The target was a Fur family ferric uptake transcriptional regulator from Nocardiopsaceae.

Target sequence: MANTPKYDDAVLRVLGRGSRFRSCREILRDLDRSNPSASGPPSLSTIYRTVHRMSQEGVLDTIQSPEGERLYRRCRTPVRHYHLFCRVCGEVEEVDQVAEITEVVEKIQGMSDFDQVDHTFELTGVCPRCLSTARG

Starting minibinder sequence: NNKVSLEDYSKKQQKIFRKLLKKLIKAIKKGDAKKILKIIMKLVKKGFSFDAIENEMDKISKEFTSRQFYLFFEQFFEAEKMNQ

In silico complex, binder last:
Amino acid sequence: MANTPKYDDAVLRVLGRGSRFRSCREILRDLDRSNPSASGPPSLSTIYRTVHRMSQEGVLDTIQSPEGERLYRRCRTPVRHYHLFCRVCGEVEEVDQVAEITEVVEKIQGMSDFDQVDHTFELTGVCPRCLSTARG
Amino acid sequence: NNKVSLEDYSKKQQKIFRKLLKKLIKAIKKGDAKKILKIIMKLVKKGFSFDAIENEMDKISKEFTSRQFYLFFEQFFEAEKMNQ
């Protein structure tokens, strides 16, 4: 595997310019356009390995679109937050952590011998802009 | 460039690989995670390296949606973990 740190900075540059979540294919496309390597572009599998690891490390946020596509963005804050995804236009809103969800997770951990319990929580809906567009 | 290529395998093994690859493609397009994992593990058991499997999947990545290709990689990473 030759995909650890070689592409990390390049992925961050592609993602760090905008707040939008992007797919691995979009990331690869932007990498290829912005700085073609003498050895050629990385493979799609290399990009998947890179963003998967960076997400596990907390460097990237990741969400799943309604179409099931995994999308990535540079993590903008170390504080846990959740994402509300518009299923019509793809806009993402950050939602503060809800104490009741944290309480449930802590209760489950207290009932278990597992350590380092963690969770993910993603929501989908329709943003106000998409609702108002249908009216005119 | 030290990665194992399918072309480095015997013609008999290449035929076996291509037969299983057709089944793998079908499983990915159906979204059948359990079957994807099973076929990956079968390829490994038949002596194909993870690098060879990955390289061949990259060659045909355009045949898949991003969702399908991601599903393949979830199972591929799981297979690597199991085979350590």

All structures and binding outcomes described here came from prediction, and none was measured.

Trial 1 made the binder substitution D58Q, and the modelled interaction became far weaker. In helix 3, D58 had hydrogen-bonded to target S43 and S45, including the S45 backbone, whereas the variant could not be placed reliably. Glutamine is longer and uncharged, so it probably fitted this cluster of hydrogen-bond donors less well. The starting design remained the parent, the best design so far.

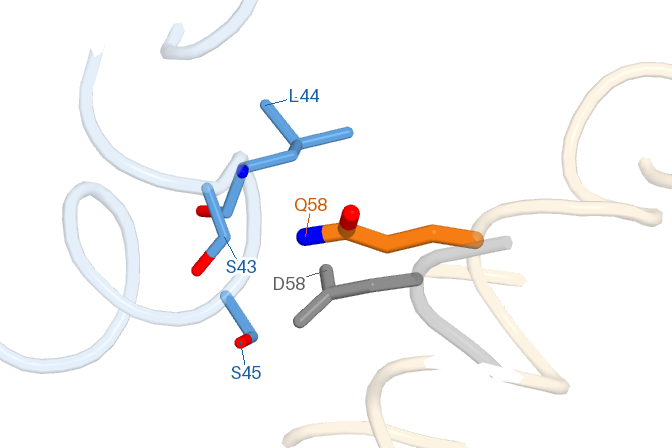
D58Q is shown with the old side chain in gray, the new one in orange, and target S43, L44 and S45 in blue. In every panel, a dashed line is a polar contact in that particular model; the text counts only contacts that most of the models share.

Trial 2 combined E54N with D58M and greatly weakened the predicted interaction. Binder E54, also in helix 3, had formed a hydrogen bond to target S45 and a salt bridge to target R49. No dependable pose emerged. Methionine cannot reproduce the hydrogen bonds of D58, but the effects of the two substitutions could not be separated.

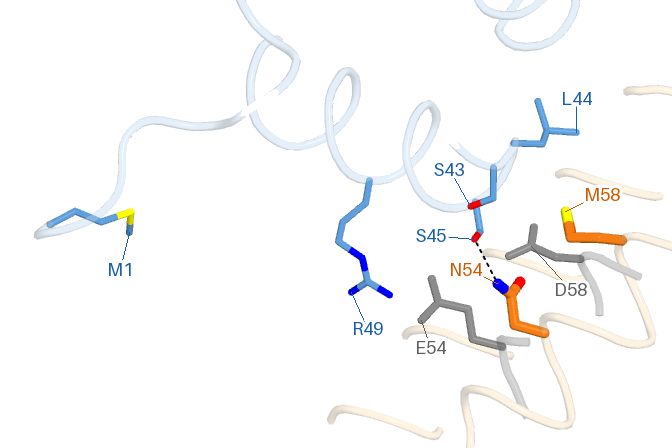
E54N and D58M are shown with target S43, L44, S45 and R49.

With E54D alone, in trial 3, modelled binding was much weaker. Aspartate kept the charge that had paired with target R49, yet the binder's placement became uncertain. The shorter side chain may have held that charge in an unfavorable spot.

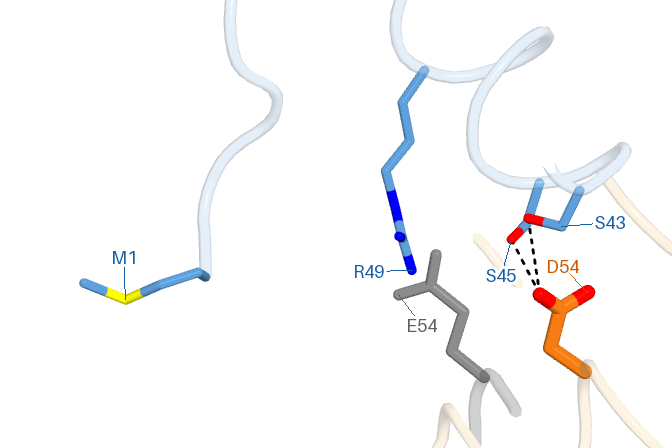
E54D appears beside target S43, S45 and R49.

Trial 4 tested E54Y, which also left the computed interaction far weaker. An aromatic ring replaced the glutamate beside target S45 and R49 and may have been too bulky, although there was no trustworthy pose to confirm this.

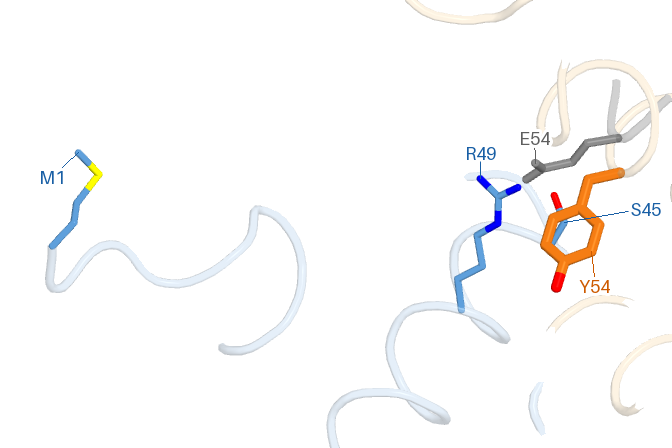
E54Y is drawn with target M1, S45 and R49.

F76W, in trial 5, weakened the modelled interaction. Binder F76 in helix 4 had only grazed target R49, but the tryptophan variant had no well-defined placement. So small an original contact did not explain the loss.

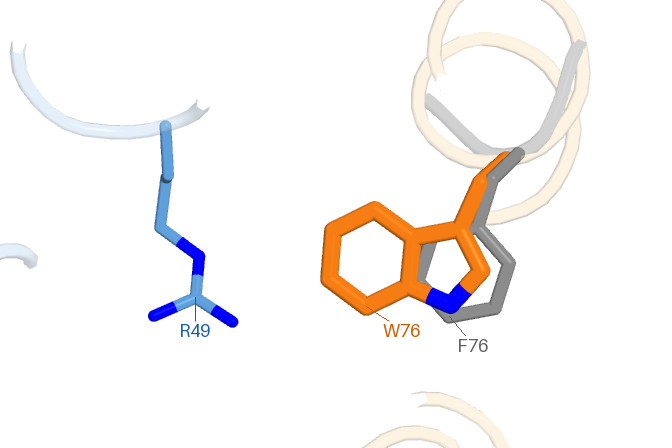
F76W is shown near target R49.

Trial 6 introduced S61P, and predicted binding fell sharply. The backbone of binder S61 had hydrogen-bonded to target R25, and the variant gave no reliable complex. Proline lacks an amide hydrogen and restricts the backbone, so it may have distorted this part of helix 3.

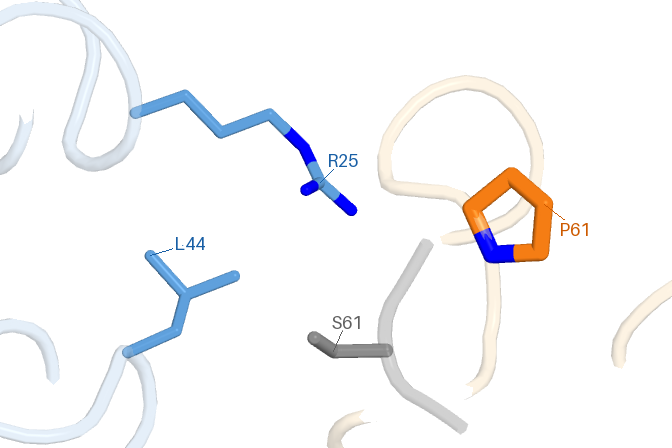
The S61P variant is laid onto the parent's pose, with target R25 and L44.

In trial 7, Y70K made the modelled interaction much weaker. Binder Y70 in helix 4 had rested against target Y48 and R70, while the lysine variant's position was unresolved. A positive charge next to that arginine was a plausible cause.

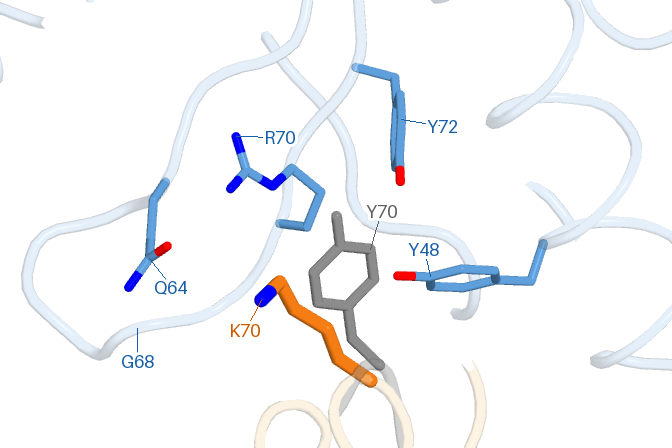
Y70K appears with target Y48, G68, R70 and Y72.

Trial 8 paired F73H with E80W, giving a far weaker computed interaction. In helix 4, F73 had packed against target S45 and Y48, and E80 had formed a salt bridge with target R49. The pair made one site more polar and removed the other's charge. Either change could have accounted for the lack of a credible pose.

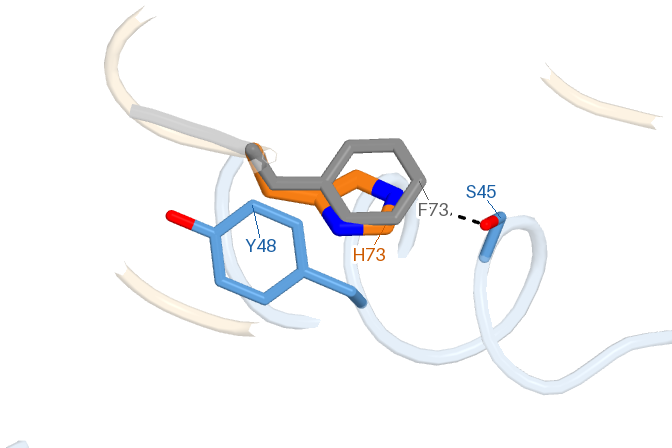
F73H is drawn beside target S45 and Y48.

Trial 9 combined S61E with Y70Q, and the modelled interaction became stronger. Binder E61 kept the backbone hydrogen bond to target R25, added a salt bridge to it and packed against target L44. Binder Q70 preserved the packing against target Y48 and R70 and added a hydrogen bond to the R70 backbone. Both side chains appeared to complement their surroundings, so neither could take sole credit. This variant became the parent.

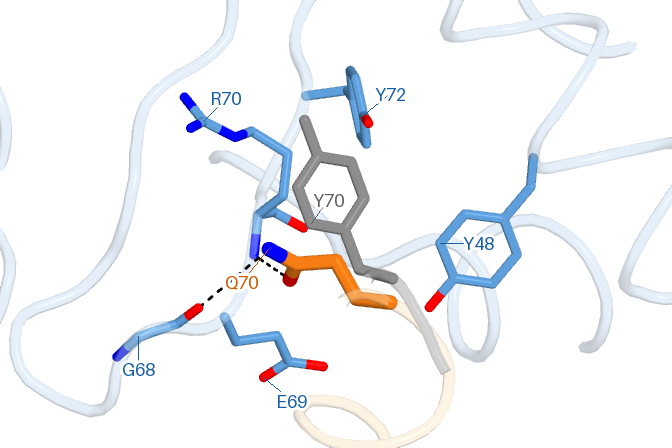
Y70Q is shown with target Y48, G68, E69 and R70.

S66D, in trial 10, left predicted binding essentially unchanged. Binder S66 in helix 4 had hydrogen-bonded to target R25 and E69. Aspartate made a salt bridge to R25 and a backbone hydrogen bond to target Y48, but it also sat close to the negative charge of E69. Attraction and repulsion may have cancelled, and the parent kept its serine.

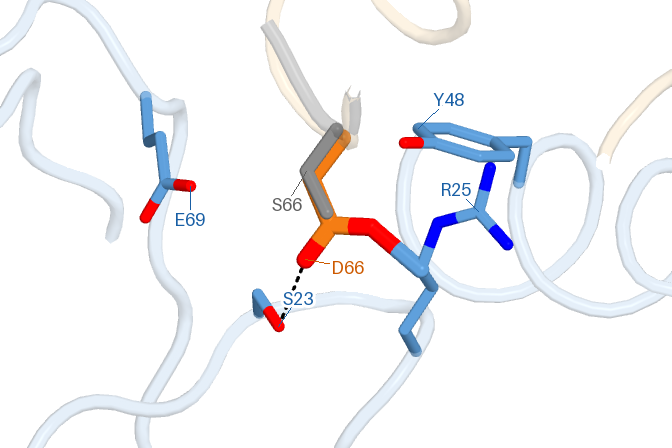
S66D appears among target S23, R25, Y48 and E69.

Trial 11 tested E74Y and produced a weaker modelled interaction. Binder E74 had made no consistent contact with the target, and tyrosine only brushed target H52, R70 and Y72. These marginal contacts did not account for the decline.

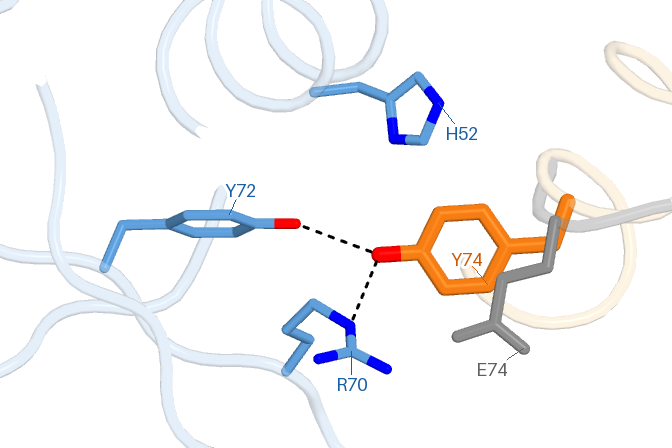
E74Y is drawn with target H52, R70 and Y72.

After F73Y in trial 12, the computed interaction was weaker. Tyrosine lay against target S45 and Y48 just as phenylalanine had, so the contacts offered no clear reason. The added hydroxyl may have been poorly accommodated at a site better suited to nonpolar packing.

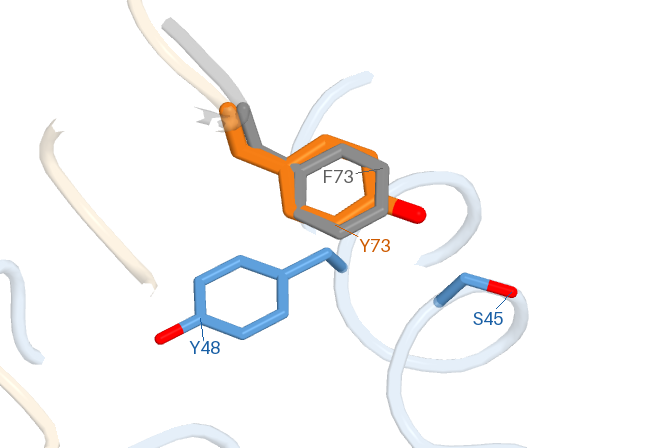
F73Y is shown next to target S45 and Y48.

Trial 13 made the substitution E80D, which weakened predicted binding. The salt bridge from binder E80 to target R49 disappeared, leaving aspartate in faint contact with target M1. Since the charge was unchanged, the glutamate's extra reach probably mattered.

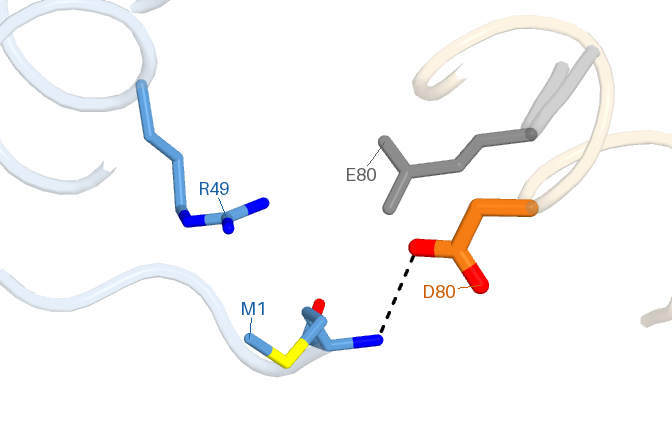
E80D appears with target M1 and R49.

In trial 14, E54F made the modelled interaction far weaker. Phenylalanine still touched target S45 but gave up the hydrogen bond to it and the salt bridge to target R49, which binder D51 now engaged. Hydrogen bonds were also lost from binder D58 to the target S45 backbone, from the binder E61 backbone to target R25, and from binder S66 to target E69. Such scattered losses suggested that the ring had shifted the binder's seating.

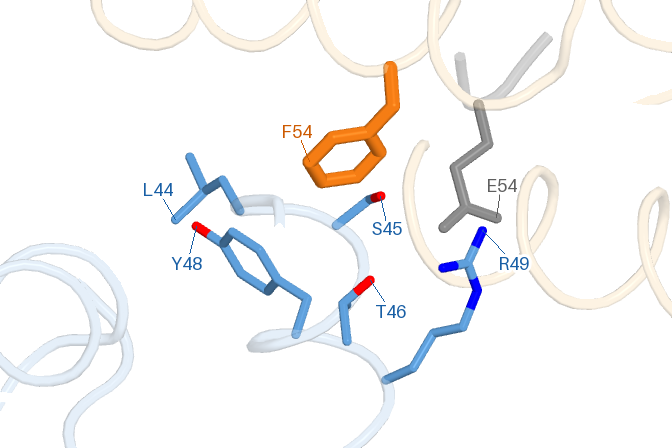
E54F is drawn with target S45, T46, Y48 and R49.

Trial 15 tested E54A, and the predicted interaction strengthened. Alanine barely reached target S45 and R49, giving up the glutamate's polar contacts. However, binder D51 formed a salt bridge with R49, and binder F73 and F76 gained packing against it. A small neutral residue may have let these neighbors settle around the arginine, avoiding both aromatic bulk and the awkwardly placed charge of aspartate. The D51 bridge alone seemed insufficient, because E54F had gained it too. E54A was carried forward with S61E and Y70Q.

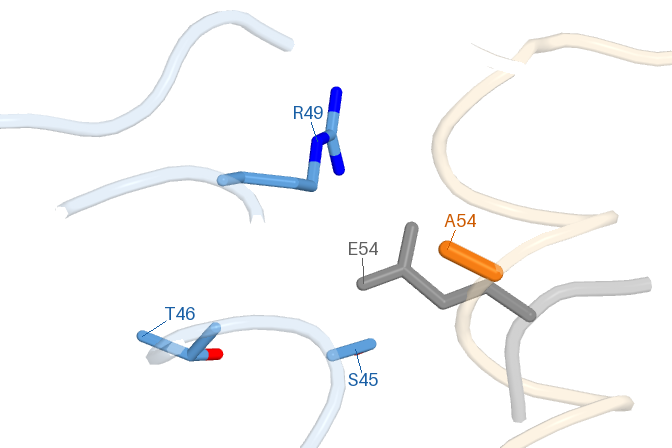
E54A is shown beside target S45, T46 and R49.

F73N and E80Y together, in trial 16, caused a large drop in modelled binding. In the parent, F73 had packed against target S45, Y48 and R49, while E80 had paired with R49. The variant could not be positioned with confidence. As in trial 8, a more polar residue at 73 came with loss of the charge at 80, leaving each one's share unknown.

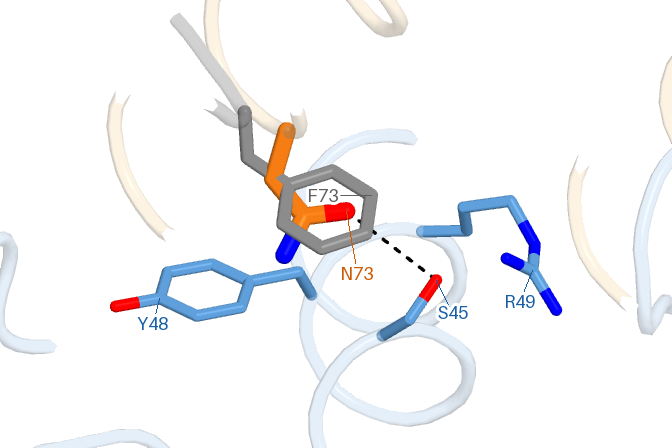
F73N appears with target S45, Y48 and R49.

Trial 17 introduced F73M and gave a stronger computed interaction. Methionine kept the packing against target S45 and Y48 but not R49. Meanwhile, binder R67 gained contact with target G68, and binder F69 with target S45. A flexible, nonpolar side chain may have allowed helix 4 to sit more snugly, and the substitution was kept.

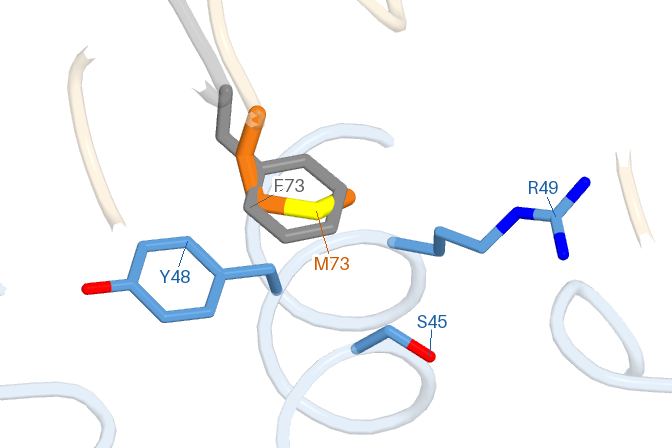
F73M is drawn next to target S45, Y48 and R49.

The best design overall carried E54A, S61E, Y70Q and F73M. Its interface was predicted with confidence, and its modelled interaction was far stronger than that of the starting design.

Final sequence: NNKVSLEDYSKKQQKIFRKLLKKLIKAIKKGDAKKILKIIMKLVKKGFSFDAIANEMDKIEKEFTSRQFQLFMEQFFEAEKMNQ

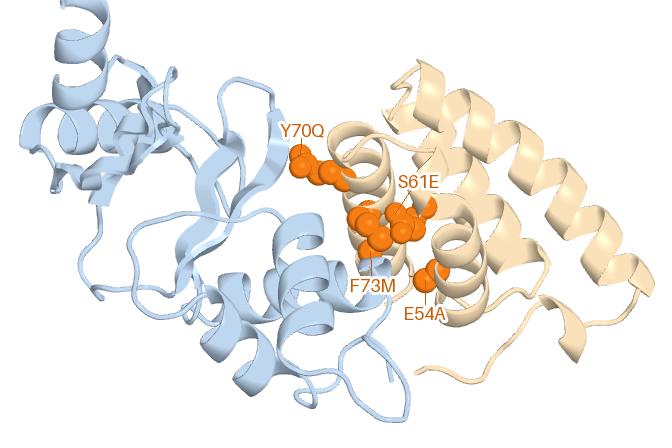
The whole final complex shows the target in pale blue and the binder in pale orange, with side chains that differ from the start as orange spheres.

The predictions favored a binder that combined nonpolar packing around target Y48 with acidic side chains facing the nearby arginines and serines. On binder helix 3, this meant aspartate at 58 for target S43 and S45, aspartate at 51 for target R49, and a small alanine at 54. Glutamate at binder 61, facing target R25, and glutamine at binder 70, reaching the backbone of target G68 and R70, were favored as a pair. On helix 4, F69, M73 and F77 covered target Y48, with methionine the best residue tried at 73, while F76 and the long acidic side chain of E80 met target R49. Hydrogen bonds from the binder's F64 backbone, S66 and R67 to target R25, E69 and the E67 backbone, respectively, completed the interface. Binder positions 51, 64, 67, 69 and 77 were never varied, so their roles rested on contacts alone.

In the binder, the predictions disfavored aromatic rings or aspartate at 54, glutamine at 58, proline at 61, lysine at 70, tyrosine at 73 or 74, tryptophan at 76 and a shorter acid at 80. They also argued against combining a polar residue at 73 with an aromatic one at 80.